Designing a minibinder for an SCP domain-containing protein

The target is an SCP domain-containing protein from Peronosporaceae.

Target sequence: MAQANQNAAALLARVNKERAAHGLKPVCSNKKLQAAAERHVKDQSKTDYISDTGTDDSNPETRVTDAGYKWQSVSEAIDAGNANADAVVDWWMRNEARETILGKYTMAGSAYAYNPNTYSKHTWVQVFATGSSEACDA

Starting binder: MKPENVIFFLYESKGKKQAYAKRANSPEPLVSAEVSKKGFKKYLKKMRKNKGGKKQIELAKELLELAQ

Here is the predicted structure of the unmutated complex.
Amino acid sequence: MAQANQNAAALLARVNKERAAHGLKPVCSNKKLQAAAERHVKDQSKTDYISDTGTDDSNPETRVTDAGYKWQSVSEAIDAGNANADAVVDWWMRNEARETILGKYTMAGSAYAYNPNTYSKHTWVQVFATGSSEACDA
Amino acid sequence: MKPENVIFFLYESKGKKQAYAKRANSPEPLVSAEVSKKGFKKYLKKMRKNKGGKKQIELAKELLELAQ
């Protein structure tokens, strides 16, 4: 709801702050990438299943394809447990996801879910992609 | 290792398969290790049976012991 939208927006803003600090262009928002991210964050949140391989054997590329985004490159960062976007990006910058955050992508989709019935409670997904026939949201 | 708020992750980037255990509120992992393709599939299978996070803690303890 409103909290999920606020957290998704905060995630994108903090990622773009990191990209700017490293001399990179911001990634813009894209509705299809957001749909892919929302699908996966809900999959992870349902049973506290934290992996870029979905419970249905999907992966970031297949989820983005399923959302109708015509991609040239795709990557994804995931997290669980952190309650705010700053903590999420701090974590990503200290592990293998750093290459994803600082990667050559033009667009992103951001998603957050909360499930009080799980250990992690908070789950996060950010999908990054480049697709020459795709566009930033208005 | 304290049992509360420990989360087990499986993550693959550029063909490199990683397993992590971390505390929910920490920017630092308790442990991480690269895993084989076979090990990654085994962990995925266990995680898919996981309802409500119970096996996640068991997997995190297993990883911590293996990585020493």
């Amino acid at each position: 709801m409103a909290q999920a939208n606020q957290n998704a927006a905060a995630l994108l803003a903090r990622v773009n702050k990191e990209r700017a600090a490293h001399g990179l262009k911001p990634v813009c928002s894209n509705k299809k990438l957001q749909a892919a991210a929302e699908r996966h964050v809900k999959d992870q949140s349902k049973t506290d299943y934290i992996s870029d391989t979905g419970t249905d054997d999907s992966n970031p590329e297949t989820r983005v394809t399923d959302a109708g985004y015509k991609w040239q490159s795709v990557s994804e960062a995931i997290d669980a447990g952190n309650a705010n976007a700053d903590a999420v990006v701090d974590w990503w910058m200290r592990n293998e996801a750093r290459e994803t955050i600082l990667g050559k992508y033009t667009m992103a989709g951001s998603a957050y879910a909360y499930n009080p019935n799980t250990y992690s409670k908070h789950t996060w997904v950010q999908v990054f992609a480049t697709g020459s026939s795709e566009a930033c949201d208005a | 290792m304290k049992p509360e708020n420990v989360i087990f992750f499986l993550y693959e980037s550029k063909g490199k398969k990683q397993a992590y255990a971390k505390r929910a509120n920490s920017p630092e992992p308790l442990v991480s290790a690269e895993v084989s393709k076979k090990g990654f599939k085994k962990y995925l299978k266990k995680m898919r049976k996981n309802k409500g996070g119970k096996k996640q803690i068991e997997l995190a303890k297993e990883l911590l012991e293996l990585a020493q």

All structures and binding outcomes here are computed, and none has been measured.

Does K14L/Y20F/A24M make a stronger predicted partner than the starting binder, our first reference? Binder Lys14 forms a salt bridge with target Glu99, Tyr20 rests on target Trp91 and Asn95, and Ala24 meets target Gly81. No, an equivalent one, so the reference stays. Leu14 and Phe20 keep the same neighbours, while Met24 also reaches target Tyr119 and Ser120, perhaps offsetting the lost salt bridge.

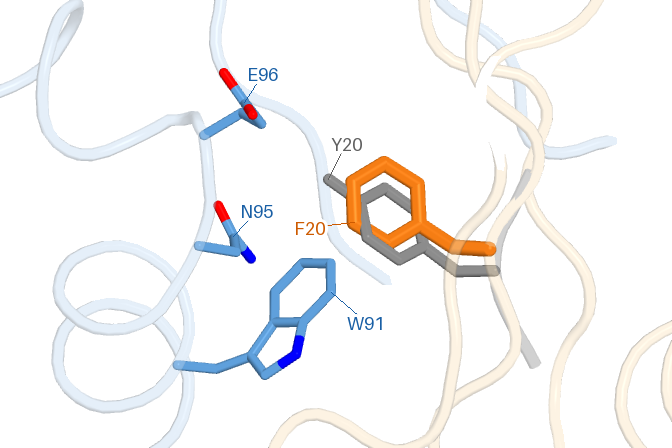
Y20F beside target Trp91, Asn95 and Glu96, with the old side chain gray, the new one orange and the target blue. Dashes in these pictures mark polar contacts in a single prediction; the text follows the consensus of the predictions, so the two can differ.

Does I7T/F40L hurt predicted binding? Binder Ile7 lies against target Ala80 and Ser120, and Phe40 grazes target Ser51, Asp52 and Thr53. Yes, badly, and the binder cannot be placed reliably. Both replacements remove nonpolar surface, which may loosen the interface or the fold.

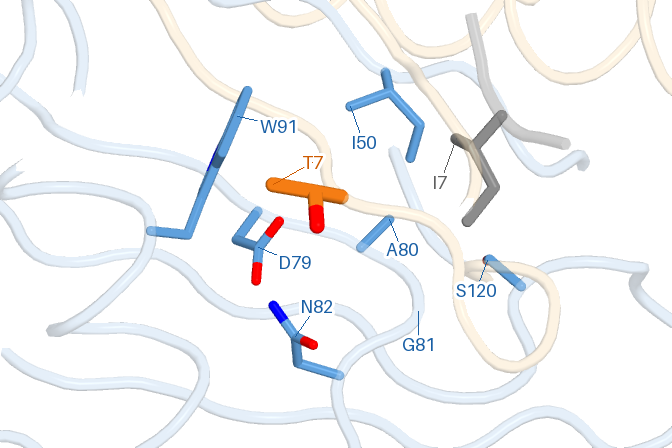
I7T overlaid on the reference pose, near target Ala80 and Ser120.

Does E12Q/P27I/L44Y strengthen the modelled hold? The backbone of binder Glu12 hydrogen-bonds to target Asp52, Pro27 brushes target Trp91 and Arg94, and Leu44 sits on target Thr53. No, it gets far weaker, with no dependable pose. Tyrosine may be too bulky at position 44, though it is not tested alone.

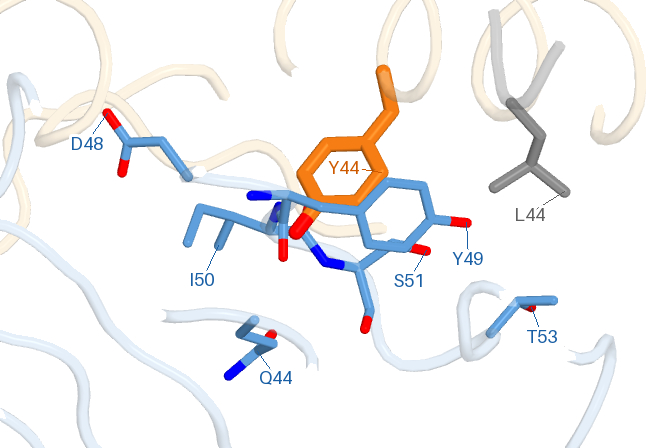
L44Y overlaid on the reference pose, near target Tyr49, Ile50 and Thr53.

Does S26G/F40Y enhance predicted affinity? Binder Ser26 hardly reaches target Asn82, and Phe40 only skims the target's Ser51 to Thr53 loop. Yes, and this design becomes the reference. The Gly26 backbone now hydrogen-bonds to Asn82, and Tyr40 to Ser51 and Asp52. Glycine may let the binder's loop turn more freely, while the added hydroxyl suits a polar patch. Either could explain the gain.

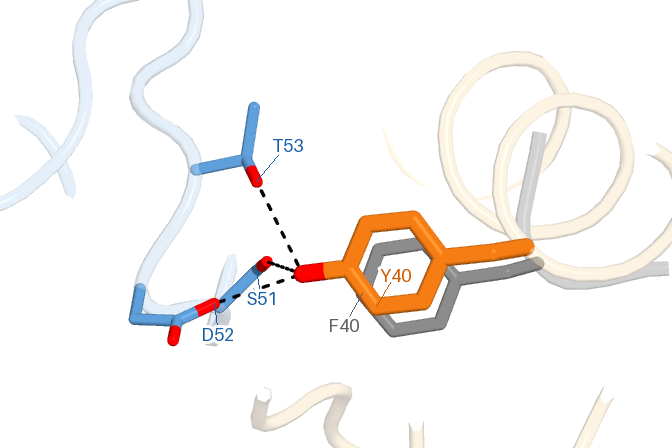
F40Y beside target Ser51, Asp52 and Thr53.

Is F9L/Y11Q/P27V predicted to give a stronger partner? Binder Phe9 touches target Ile50, Ile78 and Trp91. Binder Tyr11 lies against target Asp52, Glu76 and Ile78, hydrogen-bonding to Thr100 and the Glu76 backbone, and Pro27 meets target Asp90 and Arg94. Yes, a stronger one, and all these replacements carry forward. Leu9 stays on Ile50 and Ile78, Gln11 bonds to the Ile78 backbone, and Val27 rests on target Ala87 and Asp90. Slimmer side chains may let the binder's first strand settle better.

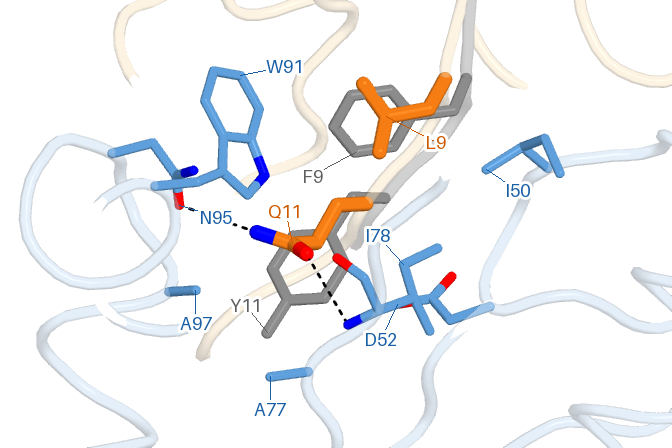
Y11Q and F9L among target Ile50, Asp52, Ile78 and Trp91.

Is L9M/Q11I/R48I expected to hurt binding? Binder Leu9 contacts target Ile50 and Ile78, and Gln11 bonds to the Ile78 backbone. Binder Arg48 pairs with target Asp57 and hydrogen-bonds to Tyr49 and the Gly54 backbone. Yes, severely, leaving the pose uncertain. Isoleucine side chains cannot supply any of those polar interactions, a plausible cause.

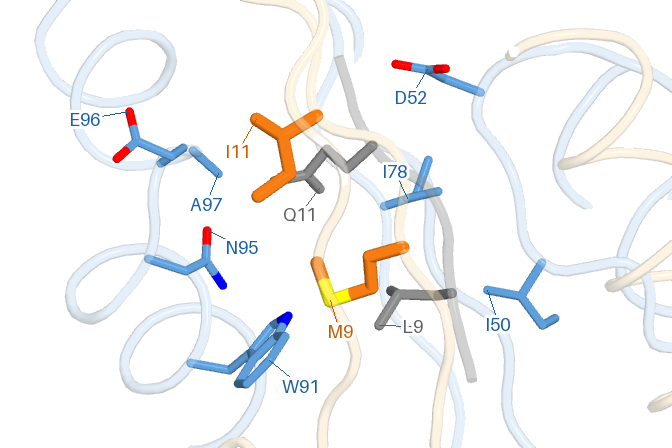
L9M and Q11I overlaid on the reference pose, near target Ile50, Ile78 and Trp91.

Does E12Y/P29R/G53R tighten the predicted grip? Binder Glu12 bonds through its backbone to target Asp52, despite their like charges. Binder Pro29 rests on target Trp91, and Gly53 just reaches target Tyr119. No, it weakens greatly, and no convincing complex emerges. Any relief of charge repulsion may be outweighed by losing proline's rigid ring against the tryptophan.

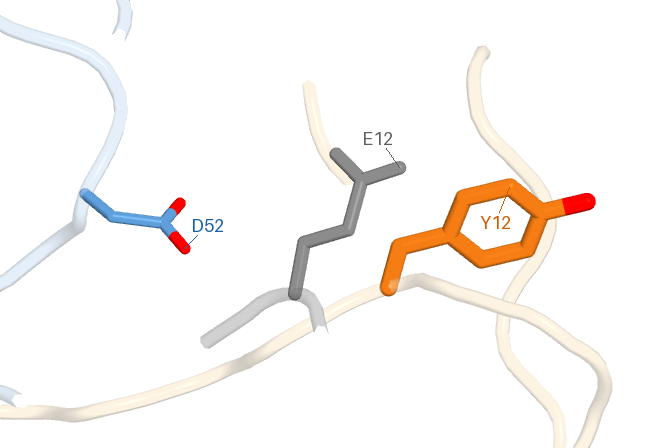
E12Y overlaid on the reference pose, beside target Asp52.

Does G26H/P29M/Y40Q raise computed affinity above the reference? Binder Gly26 hydrogen-bonds to target Asn82, Pro29 lies on target Trp91, and Tyr40 bonds to target Asp52. No, it is much diminished, with no settled pose. Removing both glycine and proline may reshape the binder's loop, and glutamine may not reach as tyrosine does.

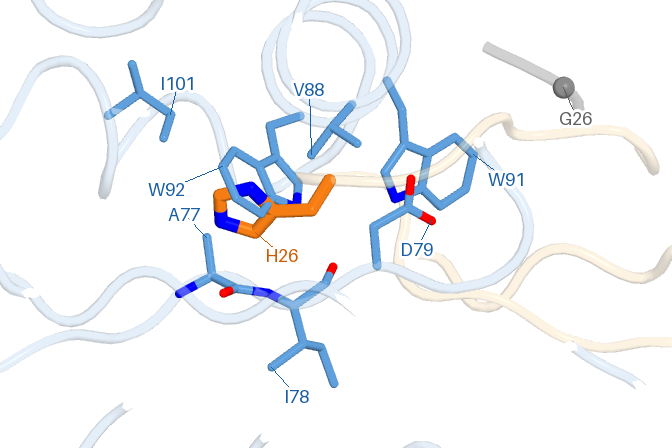
G26H overlaid on the reference pose, with target Ile78, Asp79, Val88 and Trp91.

Would L9Q/A24L/K55P make a stronger predicted partner? Binder Leu9 sits against target Ile50 and Ile78, Ala24 pairs backbones with target Asn82, and Lys55 has no lasting contact. No, a weaker one. Gln9 keeps Ile50 and bonds to the Ile78 backbone, while binder Gln11 loses its bond there. Leu24 trades the Asn82 pairing for contact with target Gly81, Tyr119 and Ser120. Pro55 remains off the target but may disturb its own helix, and the polar Gln9 may suit its greasy surroundings poorly.

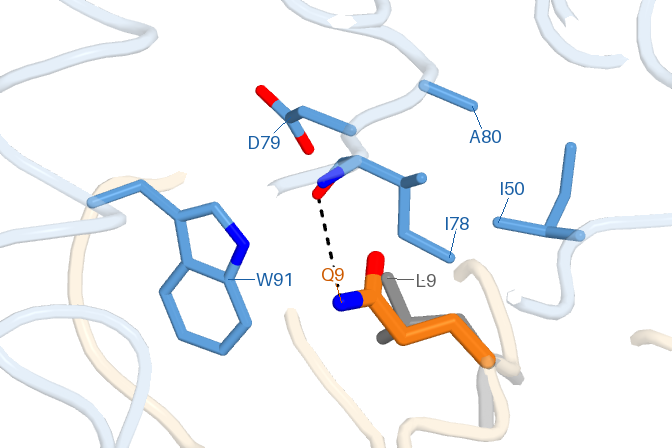
L9Q among target Ile50, Ile78 and Trp91.

Does L9Q/S13F harm modelled binding? Binder Leu9 nestles against target Ile50 and Ile78, and Ser13 touches target Glu96. Yes, greatly, and the binder finds no trustworthy position. A polar group at a nonpolar site and a large ring in place of a small serine could both contribute.

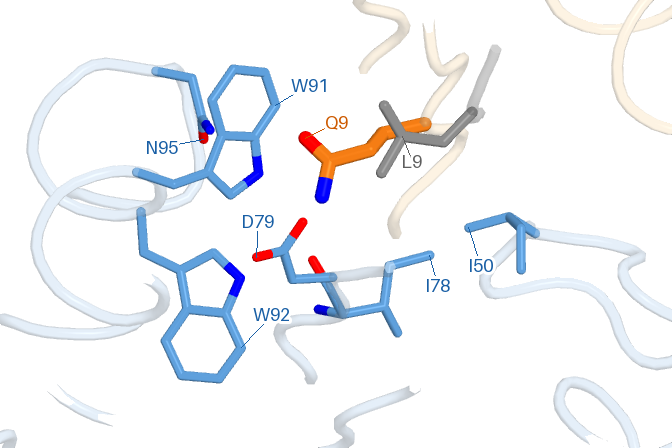
L9Q overlaid on the reference pose, near target Ile50, Ile78 and Trp91.

Does L10F/A24Q strengthen the predicted hold? Binder Leu10 pairs backbones with target Ile50 and Asp52 and touches Ser51, while Ala24 pairs with target Asn82. No, it gets far weaker. Those contacts survive, and Gln24 adds bonds to the backbone of target Tyr119 and Ser120. However, binder Met47 leaves target Ile50, and binder Tyr40 and Arg48 lose their bonds to target Asp52 and Tyr49, respectively. Phe10 may nudge the helix carrying them, though the size of the drop is hard to explain.

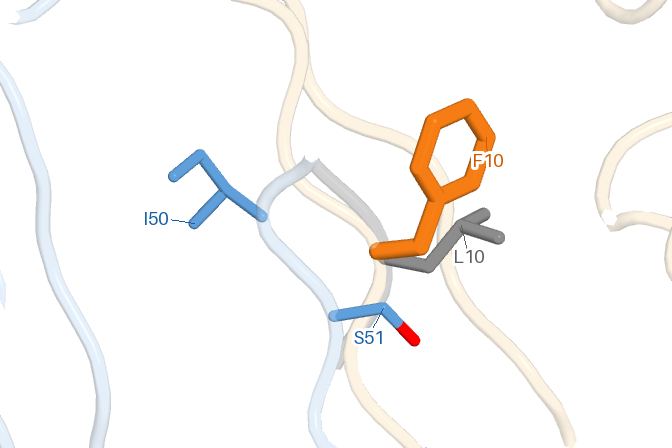
L10F beside target Ile50 and Ser51.

Does L9Y/L10W enhance expected affinity? These binder leucines lie along the target's Ile50 to Asp52 stretch, with Leu9 also touching Ile78. No, it falls sharply, and the pose is unreliable. Adjacent large rings may crowd the strand pairing, although phenylalanine does fit position 9 in the starting binder.

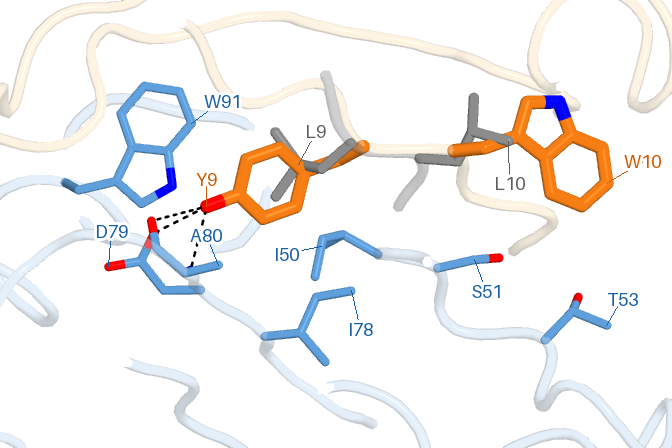
L9Y and L10W with target Ile50, Ser51, Ile78 and Trp91.

Does E4R/S13P give a stronger partner in the prediction? Binder Glu4 grazes target Tyr119, and Ser13 lies against target Glu96. No, a far weaker one, without a credible docking position. Proline lacks a backbone NH and restricts the chain, so it may disrupt the binder's first strand.

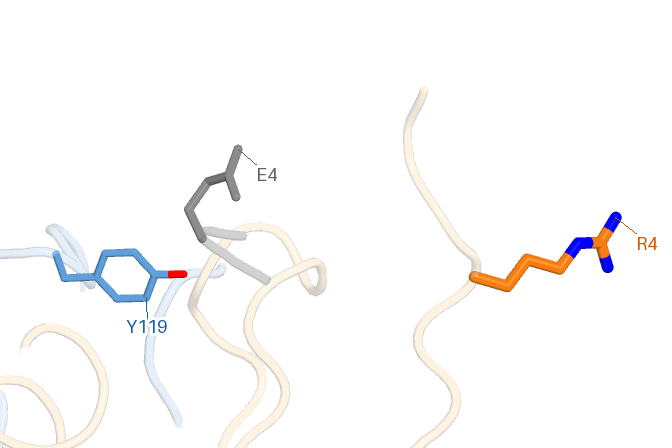
E4R overlaid on the reference pose, beside target Tyr119.

Does V6A/G26R/N50F hurt computed binding? Binder Val6 and Gly26 hydrogen-bond through their backbones to target Tyr119 and Asn82, respectively, while Asn50 has no consistent partner. Yes, heavily, and the complex is unresolved. Both designs that remove Gly26 fare badly, suggesting its flexibility matters, though neither isolates it.

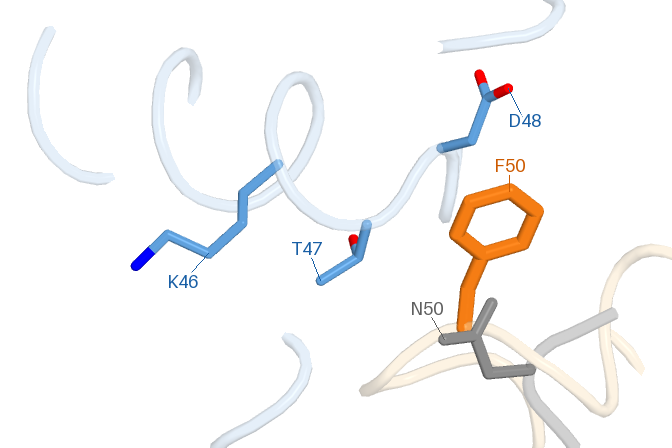
N50F overlaid on the reference pose, near target Lys46, Thr47 and Asp48.

Does P3I/V6L firm up the modelled hold? Binder Pro3 makes no regular contact, and the Val6 backbone bonds to target Tyr119. No, it stays roughly where it was, and the reference is kept. Ile3 remains uninvolved and Leu6 preserves the bond, as one might expect when the backbone does the work.

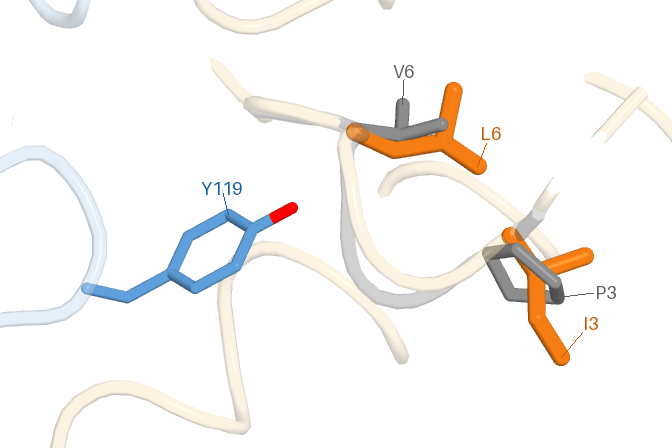
V6L and P3I with target Tyr119.

Does Q18Y/A24L/G53K enhance predicted affinity? Binder Gln18 touches target Glu96, Ala24 pairs with target Asn82, and Gly53 sits at the edge of target Tyr119. Yes, and this design is the new reference. Tyr18 stays on Glu96, which gains hydrogen bonds from binder Ser13 and Tyr20. Leu24 keeps the Asn82 pairing and covers target Tyr119 and Ser120, while Lys53 also lies against Tyr119. Fuller burial of that ring may help, but Leu24 appears in a weaker design too, so it cannot take the credit alone.

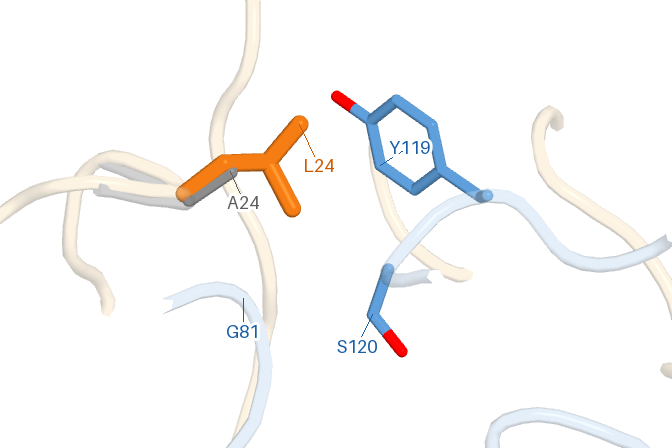
A24L beside target Gly81, Tyr119 and Ser120.

Is S13F/R48I/Q56H a stronger predicted partner? Binder Ser13 bonds to the backbone of target Glu96, and Arg48 engages target Tyr49, Gly54 and Asp57. Binder Gln56 bonds to the backbone of target Asp48 and touches Tyr119. No, a weaker one. Phe13 rests on target Glu96 and Ala97, Ile48 retains only nonpolar contact with Tyr49, and His56 disengages. The lost hydrogen bonds and salt bridge probably outweigh the added surface.

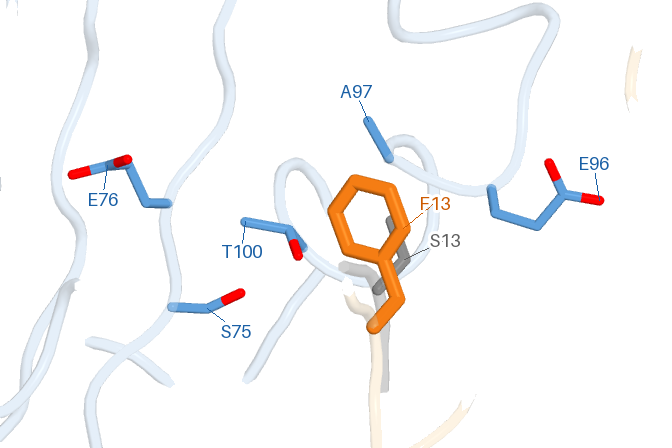
S13F beside target Glu96, Ala97 and Thr100.

Does L9Q/M47H hurt predicted binding? In this reference, binder Leu9 contacts target Ile50 and Trp91, and Met47 covers target Tyr49 and Ile50. Yes, by a wide margin. Gln9 loses Trp91, and His47 swaps packing on Ile50 for a bond to its backbone. Binder Leu10 also unpairs from target Asp52, and binder Gln11 leaves target Ile78. Surrounding Ile50 with polar groups seems to loosen the neighbouring strand.

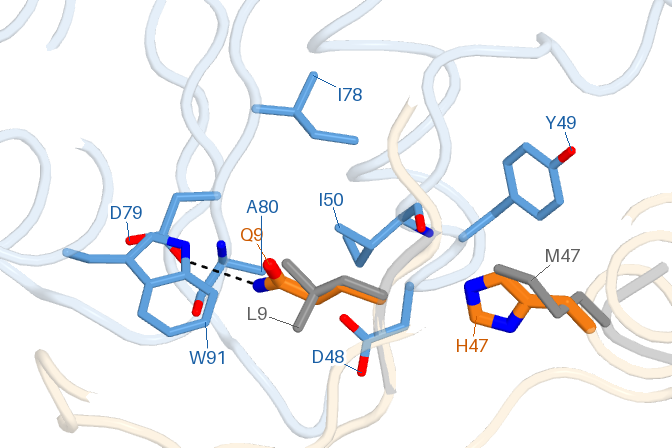
L9Q and M47H among target Tyr49, Ile50, Ile78 and Trp91.

Does L9Q/Q56H strengthen the computed hold? Binder Leu9 bridges target Ile50 and Trp91, while Gln56 engages target Asp48 and Tyr119. No, it gets weaker. His56 keeps those contacts this time, but Gln9 loses Trp91, and binder Gln11 loses its packing on target Ile78 and its bond to Asn95. Every design with Gln9 falls behind its reference, which points to that replacement, although it never appears alone.

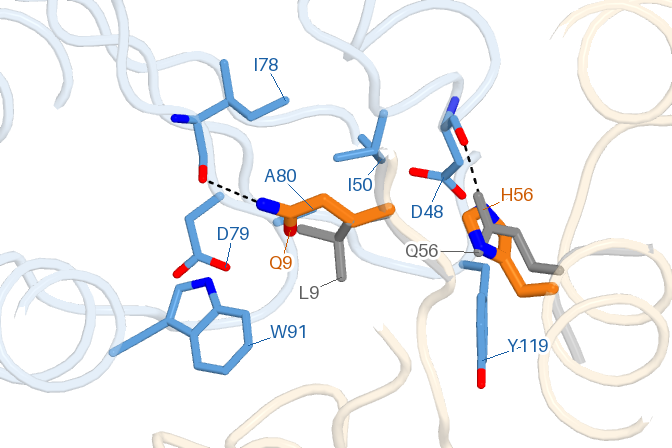
L9Q and Q56H with target Asp48, Ile50, Trp91 and Tyr119.

The best design overall combines S26G/F40Y, F9L/Y11Q/P27V and Q18Y/A24L/G53K. It has a confidently modelled interface and is predicted to bind far better than the starting binder.

Final binder: MKPENVIFLLQESKGKKYAYAKRLNGVEPLVSAEVSKKGYKKYLKKMRKNKGKKKQIELAKELLELAQ

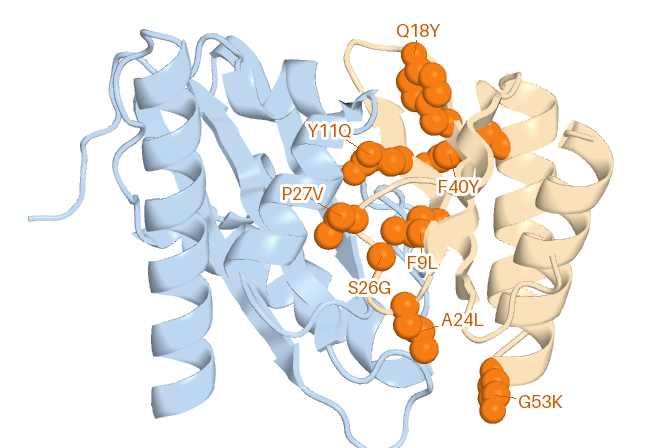
The final complex, with the target pale blue, the binder pale orange and side chains changed from the start as orange spheres.

The predictions favor a binder whose first strand pairs with target Ile50 and Asp52. Along that strand, they favor isoleucine at binder position 7, leucines at 9 and 10, glutamine at 11 to reach the backbone of target Ile78, and a small serine at 13. Binder Leu9 and Met47 give target Ile50 nonpolar company, while binder Tyr20 and Pro29 cover target Trp91.

Around this core, the favored designs use binder Tyr40 to hydrogen-bond with the target's Ser51 to Thr53 loop. Binder Lys22, Glu28 and Arg48 complement the charges of target Asp79, Arg94 and Asp57, respectively. Binder Gly26 bonds to target Asn82, and binder Leu24 and Lys53 lie against target Tyr119.

The predictions argue against polar side chains at binder positions 9 and 47, large rings at 10 and 13, proline in the first strand, and giving up Gly26, Pro29 or Arg48. Since the replacements always come in groups, these preferences remain inferences.